Interviewer: The target is a bacterial HNH endonuclease, possibly a single domain: MNLVKNATGSSRWPKPSTGESSWLEYWEKQVGHKARHCGHCGDTSHNNLVGAHVQKVYGGKEIYITPLCRGCNQLTNSFWVNTELVRVPNGL

The starting binder is: SRAALKALMRKNFKELGGLVKAFIEQQLGNPGDADEVWNRFSSLFSDKAMKRFMKENAGITTKDDLIDAFDVYIEEAMALIMKRIREIRAANQ

Predicted starting complex, target first:
């Protein structure tokens, strides 16, 4: 479990430089399995999941990717996630 | 200073304790189960735990490095708490 917040301004982040079509696809490739649910609310609708940009509340300034539903990706508070956090690759 | 870092961590441990308690209550609808889990793990967020954390990390002198150590502490504490929550949920099925 990680305590995170959505990174502000993340809608303008470029696509992964590694060739994936989305940040969700990047995350799935890095962890080696499909996203099965939203990391916060548990929504299992894969079509509703995005590769959300998050920061750890009590961590450094690093940006991570984790699957969230579109609703949880708009949260403005801190929240817990149970899905893996994958660092955004250097050079983006 | 060491005093400033300790004050920061005292604040962070107290705030974290409140957030973890609320999380446990949200995950376990039965108040008895939530109280059991919180009572078992609440000492991880106590002022005594903060002092032990500061002592074990006495070699860390920058805020950024201390926050990184605190991030590891949170992950480890939450792994223990989540293991117990999963056990309770499995027993309730």
């Amino acid at each position: 479990m990680n305590l995170v917040k959505n990174a502000t301004g993340s809608s303008r982040w470029p696509k992964p430089s590694t060739g994936e079509s989305s940040w969700l696809e990047y995350w799935e490739k890095q962890v080696g399995h499909k996203a099965r649910h939203c990391g916060h609310c548990g929504d299992t609708s894969h079509n509703n999941l995005v590769g959300a940009h998050v920061q750890k509340v009590y961590g450094g300034k690093e940006i991570y990717i984790t699957p969230l539903c579109r609703g949880c990706n708009q949260l403005t508070n801190s929240f817990w996630v149970n899905t893996e956090l994958v660092r955004v690759p250097n050079g983006l | 200073s060491r005093a400033a870092l300790k004050a920061l961590m005292r604040k962070n441990f107290k705030e974290l304790g409140g957030l973890v308690k609320a999380f446990i209550e949200q995950q376990l609808g039965n108040p008895g189960d939530a109280d059991e889990v919180w009572n078992r793990f609440s000492s991880l967020f106590s002022d005594k735990a903060m002092k032990r954390f500061m002592k074990e990390n006495a070699g860390i002198t920058t805020k950024d490095d201390l926050i990184d150590a605190f991030d590891v502490y949170i992950e480890e504490a939450m792994a223990l708490i989540m293991k117990r929550i999963r056990e309770i949920r499995a027993a309730n099925q």

Every structure and binding verdict here comes from computation rather than experiment. How does the binder fare with D68N and I74P?

Designer: The modelled interface deteriorates sharply, and the binder cannot be placed reliably. On helix 4, I74 rests against target Y58 and W80, while D68 only grazes target G60. Proline probably disrupts both helix and packing, though the two mutations aren't tested separately. The start remains the reference.

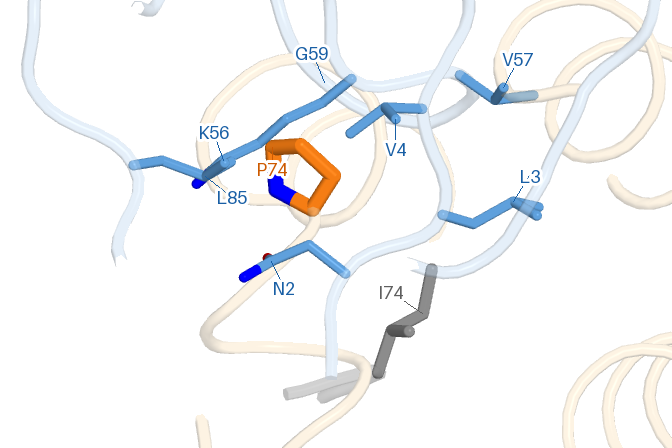
I74P laid onto the earlier pose near target L3, K56 and G59, with the old side chain gray, the new orange and target residues blue. Dashes in these pictures mark polar contacts in a single prediction; the text follows the consensus of the predictions, so the two can differ.

Interviewer: What about E15L with F23E?

Designer: This candidate is predicted to bind far worse, with no dependable pose. On helix 1, leucine cannot keep E15's hydrogen bond to target Y58, and glutamate puts a charge where F23 meets the target's hydrophobic M1 and W80. Either could be costly.

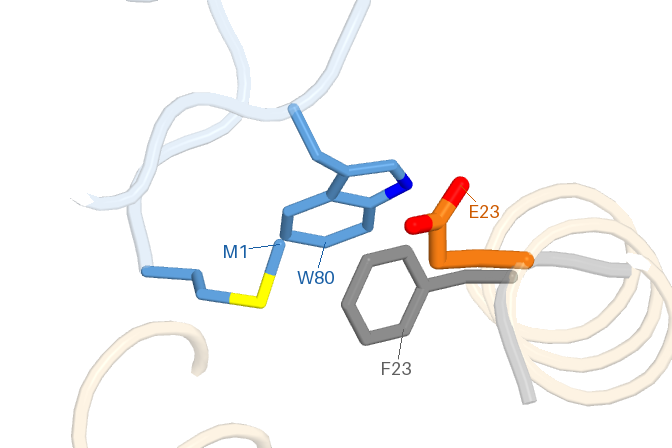
F23E beside target M1 and W80.

Interviewer: And V20Y with I67Y?

Designer: They are expected to hurt. Position 20 keeps touching target W80, while Y67 on helix 4 reaches target Y58 as well as G59. Binder L19 gains target L3, and D68 hydrogen-bonds to the target's G60 backbone, but L16 loses W80. The added contacts don't explain the decline.

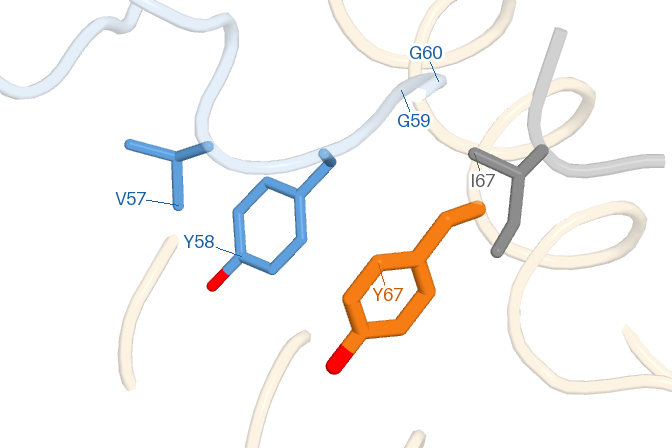
I67Y near target Y58, G59 and G60.

Interviewer: What do F23M and I81V do?

Designer: The modelled interface improves, making this the reference. Flexible methionine keeps the ring's contacts with target M1 and W80, while position 81 on helix 4 has no lasting target contact either way. Binder D71 gains target G59, and L16 loses target W80. Nothing here clearly accounts for the gain.

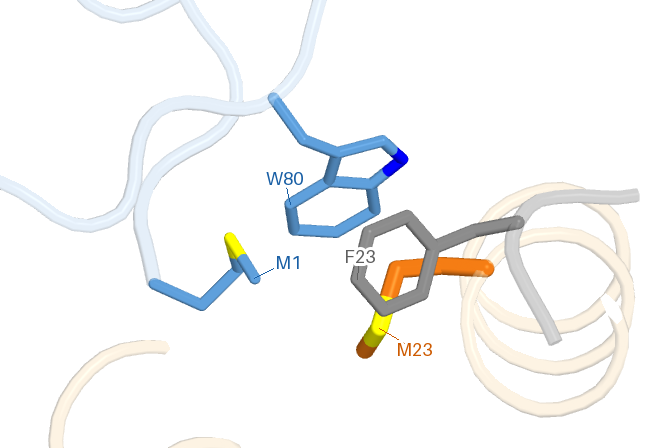
F23M beside target M1 and W80.

Interviewer: How about V20F with I74Y?

Designer: They are predicted to impair binding severely, leaving the pose uncertain. In the reference, V20 touches target W80 and I74 touches target Y58. Aromatic rings may be too bulky to replace these compact, branched side chains.

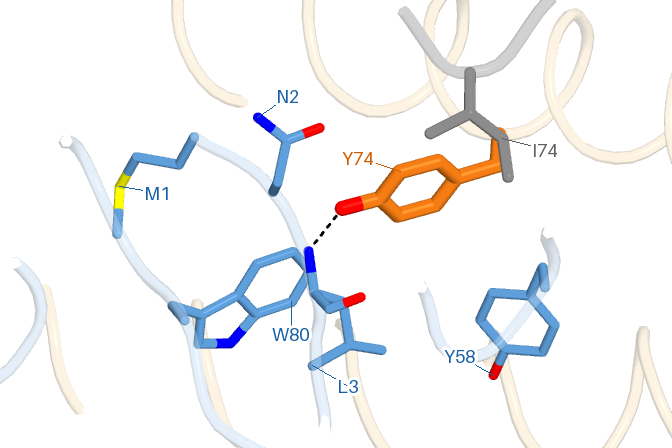
I74Y near target L3, Y58 and W80.

Interviewer: And M23L with M82I?

Designer: Predicted binding is much worse, and no convincing arrangement emerges. Both binder methionines contact target M1, with M23 also reaching W80. The replacements are still hydrophobic, so their shorter, branched shapes may be the problem.

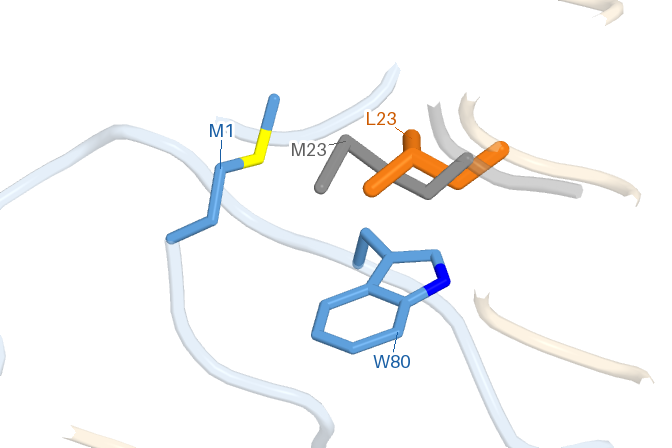
M23L beside target M1 and W80.

Interviewer: What happens with N12I and Q27Y?

Designer: The modelled interface deteriorates badly. On helix 1, N12 lies against target Y58 and Q27 against target M1. Swapping these polar amides for bulkier, greasier groups may spoil the fit, but the new contacts are too uncertain to read.

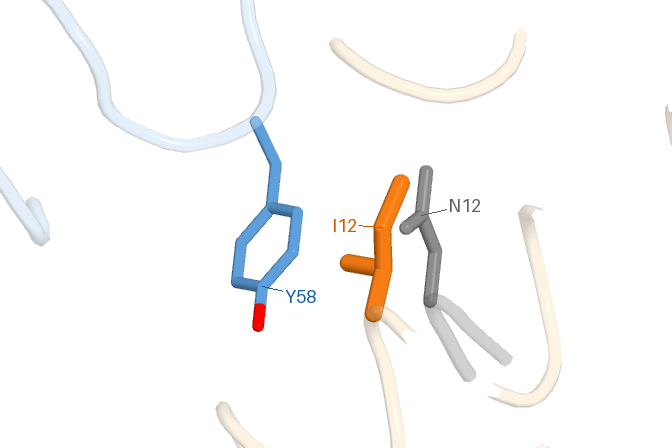
N12I laid onto the earlier pose beside target Y58.

Interviewer: What about M23W with D68L?

Designer: They are expected to hurt greatly. W23 still touches target M1 and W80, and L68 removes a negative charge near target E62, only brushing it and G59. Binder L16 shifts from target Y58 to W80, while I67 gains Y58. Tryptophan's bulk may distort the packing, though the contacts show no clear cause.

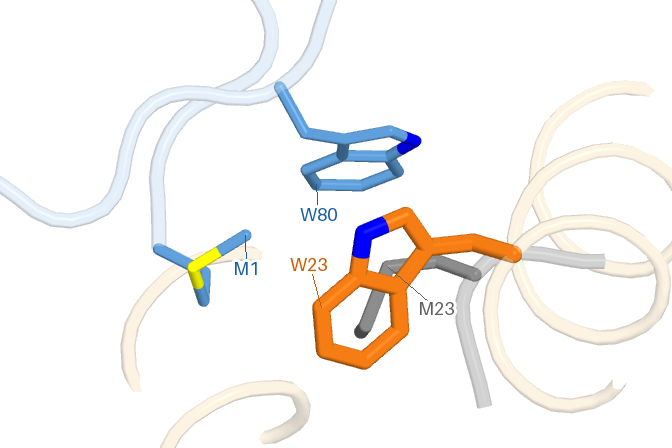
M23W beside target M1 and W80.

Interviewer: And L19H with S42K?

Designer: This candidate is predicted to bind far worse and has no trustworthy placement. L19 on helix 1 lightly touches target L3, Y58 and W80, while S42 on helix 2 has no persistent partner on the target. Such sparse contacts leave the large drop unexplained.

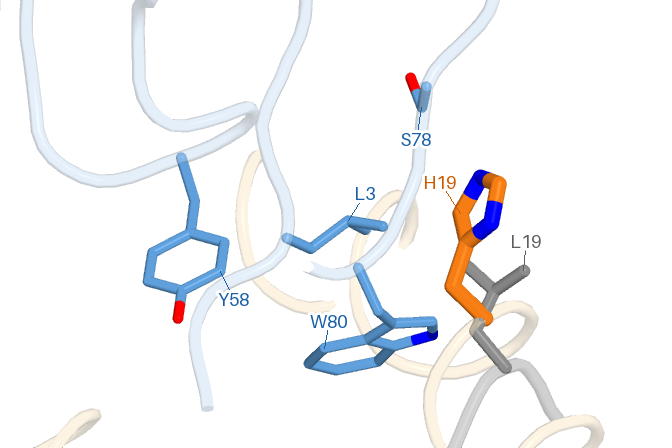
L19H among target L3, Y58, S78 and W80.

Interviewer: How do N12S and E15K fare?

Designer: They are predicted to impair binding heavily, with the pose unresolved. Both original residues engage target Y58, N12 by packing and E15 by a hydrogen bond. Serine has less reach, and lysine's side chain cannot accept a hydrogen bond, so the hold on that tyrosine may loosen.

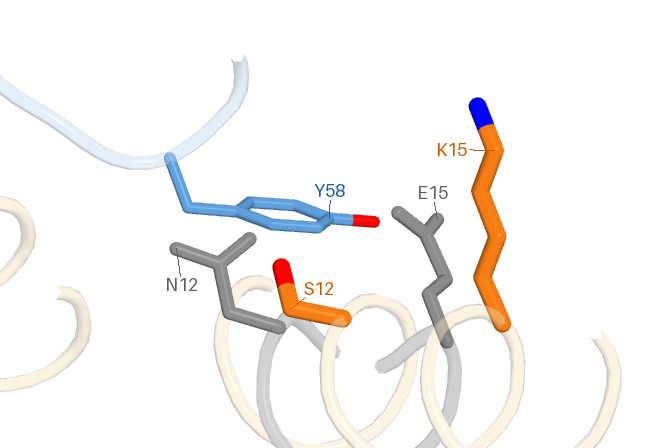
N12S and E15K beside target Y58.

Interviewer: What about E15M with D71Y?

Designer: The modelled interface deteriorates steeply, and no reliable pose remains. The mutations remove the carboxylates behind E15's hydrogen bond to target Y58 and D71's salt bridge with target K56. Lost polar contacts or crowding by tyrosine could be responsible.

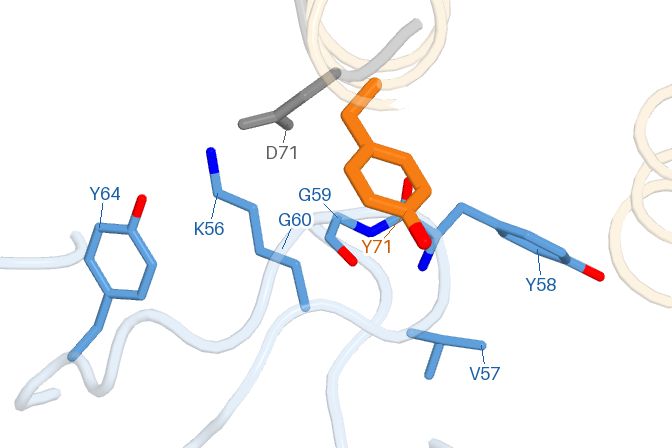
D71Y laid onto the earlier pose near target K56, Y58 and G59.

Interviewer: And N12M with I67Y?

Designer: Binding is predicted to be much worse, with the binder's position unclear. N12 and I67 sit against Y58 and G59, respectively, in a target loop that may not accommodate both larger replacements. Both candidates containing I67Y lose ground, but neither isolates it.

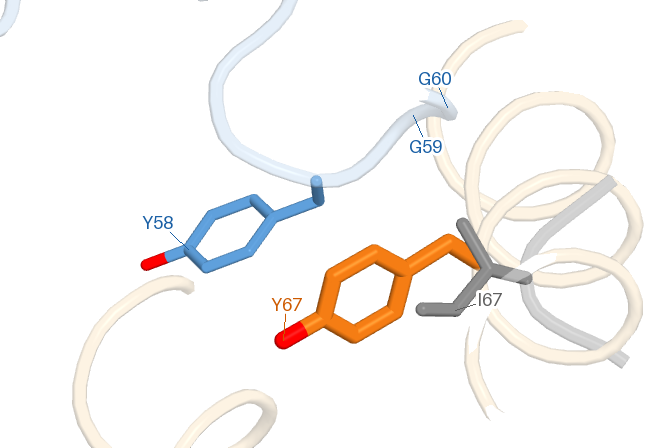
I67Y beside target Y58, G59 and G60.

Interviewer: What do M23F and D47E do?

Designer: They are expected to hurt. Phenylalanine touches target M1 and W80 just as methionine does, and position 47 on helix 3 makes no consistent target contact before or after. The contacts offer no explanation.

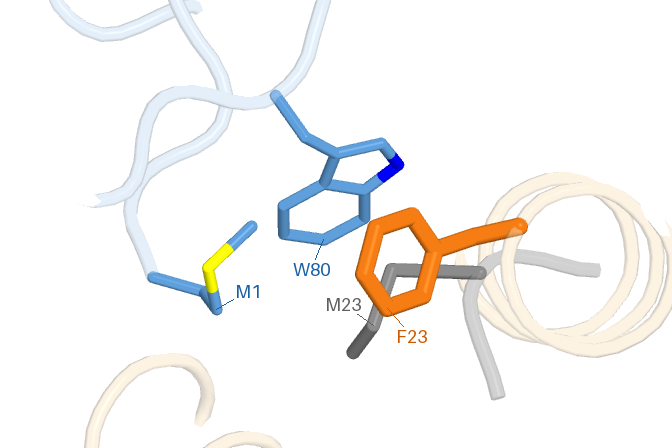
M23F beside target M1 and W80.

Interviewer: How about I74M with M82L?

Designer: The pair is predicted to impair binding greatly, and the model settles on no clear pose. On helix 4, I74 meets target Y58 and M82 meets target M1. Both swaps preserve hydrophobicity, suggesting that shape matters at one or both sites.

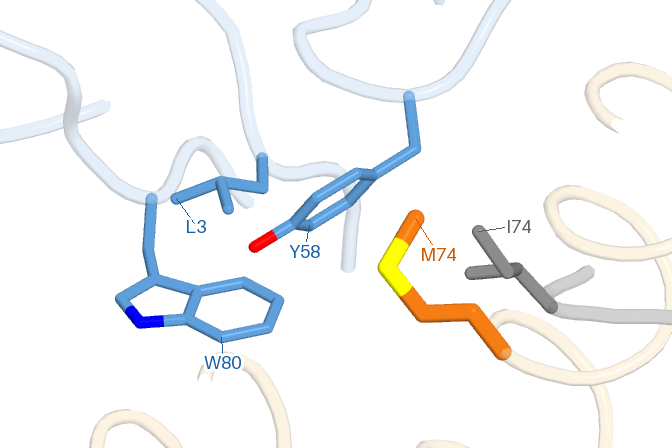
I74M near target L3, Y58 and W80.

Interviewer: And I67L with D71N?

Designer: This candidate is predicted to bind better and becomes the reference. L67 touches target Y58 in addition to G59. N71 gives up the salt bridge and its G59 contact, but stays against target K56 and hydrogen-bonds to the Y58 backbone. An amide can donate as well as accept hydrogen bonds, which may suit this loop. Binder E15 gains packing against Y58, and L16 and I74 regain target W80, although M23 loses target M1. The credit belongs to the pair.

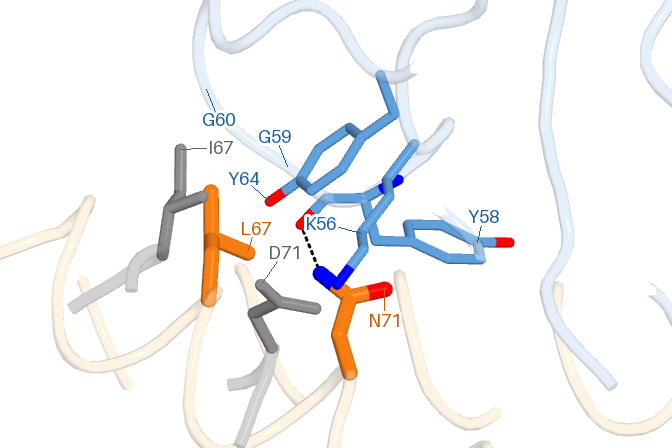
D71N and I67L near target K56, Y58 and G59.

Interviewer: What about L19H with M23F?

Designer: They are expected to help, and both are kept. Where leucine only skims the surface, H19's ring settles against target L3 and W80. F23 keeps W80 and restores contact with target M1. Each mutation appears earlier in a losing candidate, so their value may depend on each other or on L67 and N71, or their earlier partners may have been the liability.

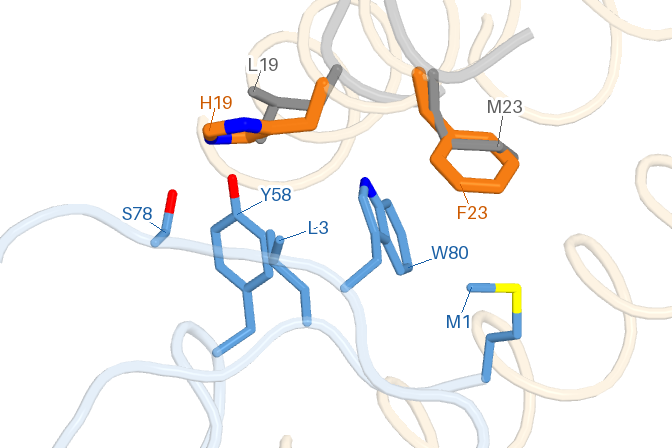
L19H and M23F near target M1, L3 and W80.

Interviewer: Which candidate is best overall?

Designer: That one, which is predicted to bind far better than the start. It carries L19H, I67L, D71N and I81V, with position 23 back to phenylalanine: SRAALKALMRKNFKELGGHVKAFIEQQLGNPGDADEVWNRFSSLFSDKAMKRFMKENAGITTKDDLLDAFNVYIEEAMALVMKRIREIRAANQ

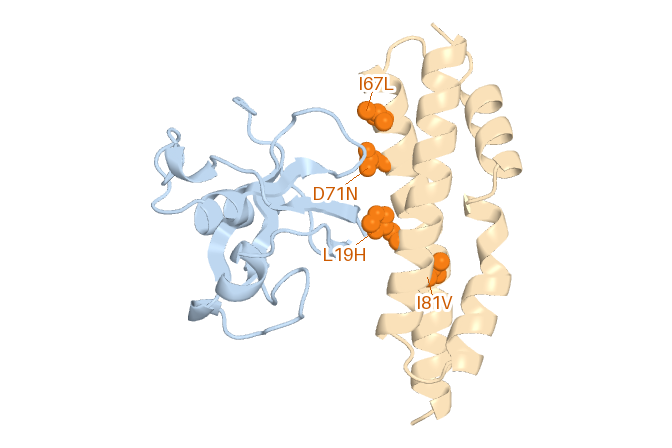
The final complex, with the target pale blue, the binder pale orange and side chains that differ from the start as orange spheres.

Interviewer: What does this target want from a binder?

Designer: The predictions favor close, mostly hydrophobic packing from helices 1 and 4 around the target's loop residue Y58 and strand residue W80. Binder L16 and I74 touch both, L67 and F70 meet Y58, and V20 meets W80. F23 and M78 span target W80 and M1, with M82 also covering M1. Position 23 takes phenylalanine or methionine depending on context, and H19, alongside F23, covers target L3 and W80.

They also favor polar side chains around target Y58: N12 against it, E15 hydrogen-bonding to it, and N71, paired with L67, bonding to its backbone. A salt bridge to target K56 appears dispensable.

Because the mutations come in pairs, the warnings are tentative. The predictions argue against proline in helix 4, aromatic rings at 20, 67 or 74, glutamate, leucine or tryptophan at 23, and replacing N12, E15, I74 or M82, even with something chemically similar.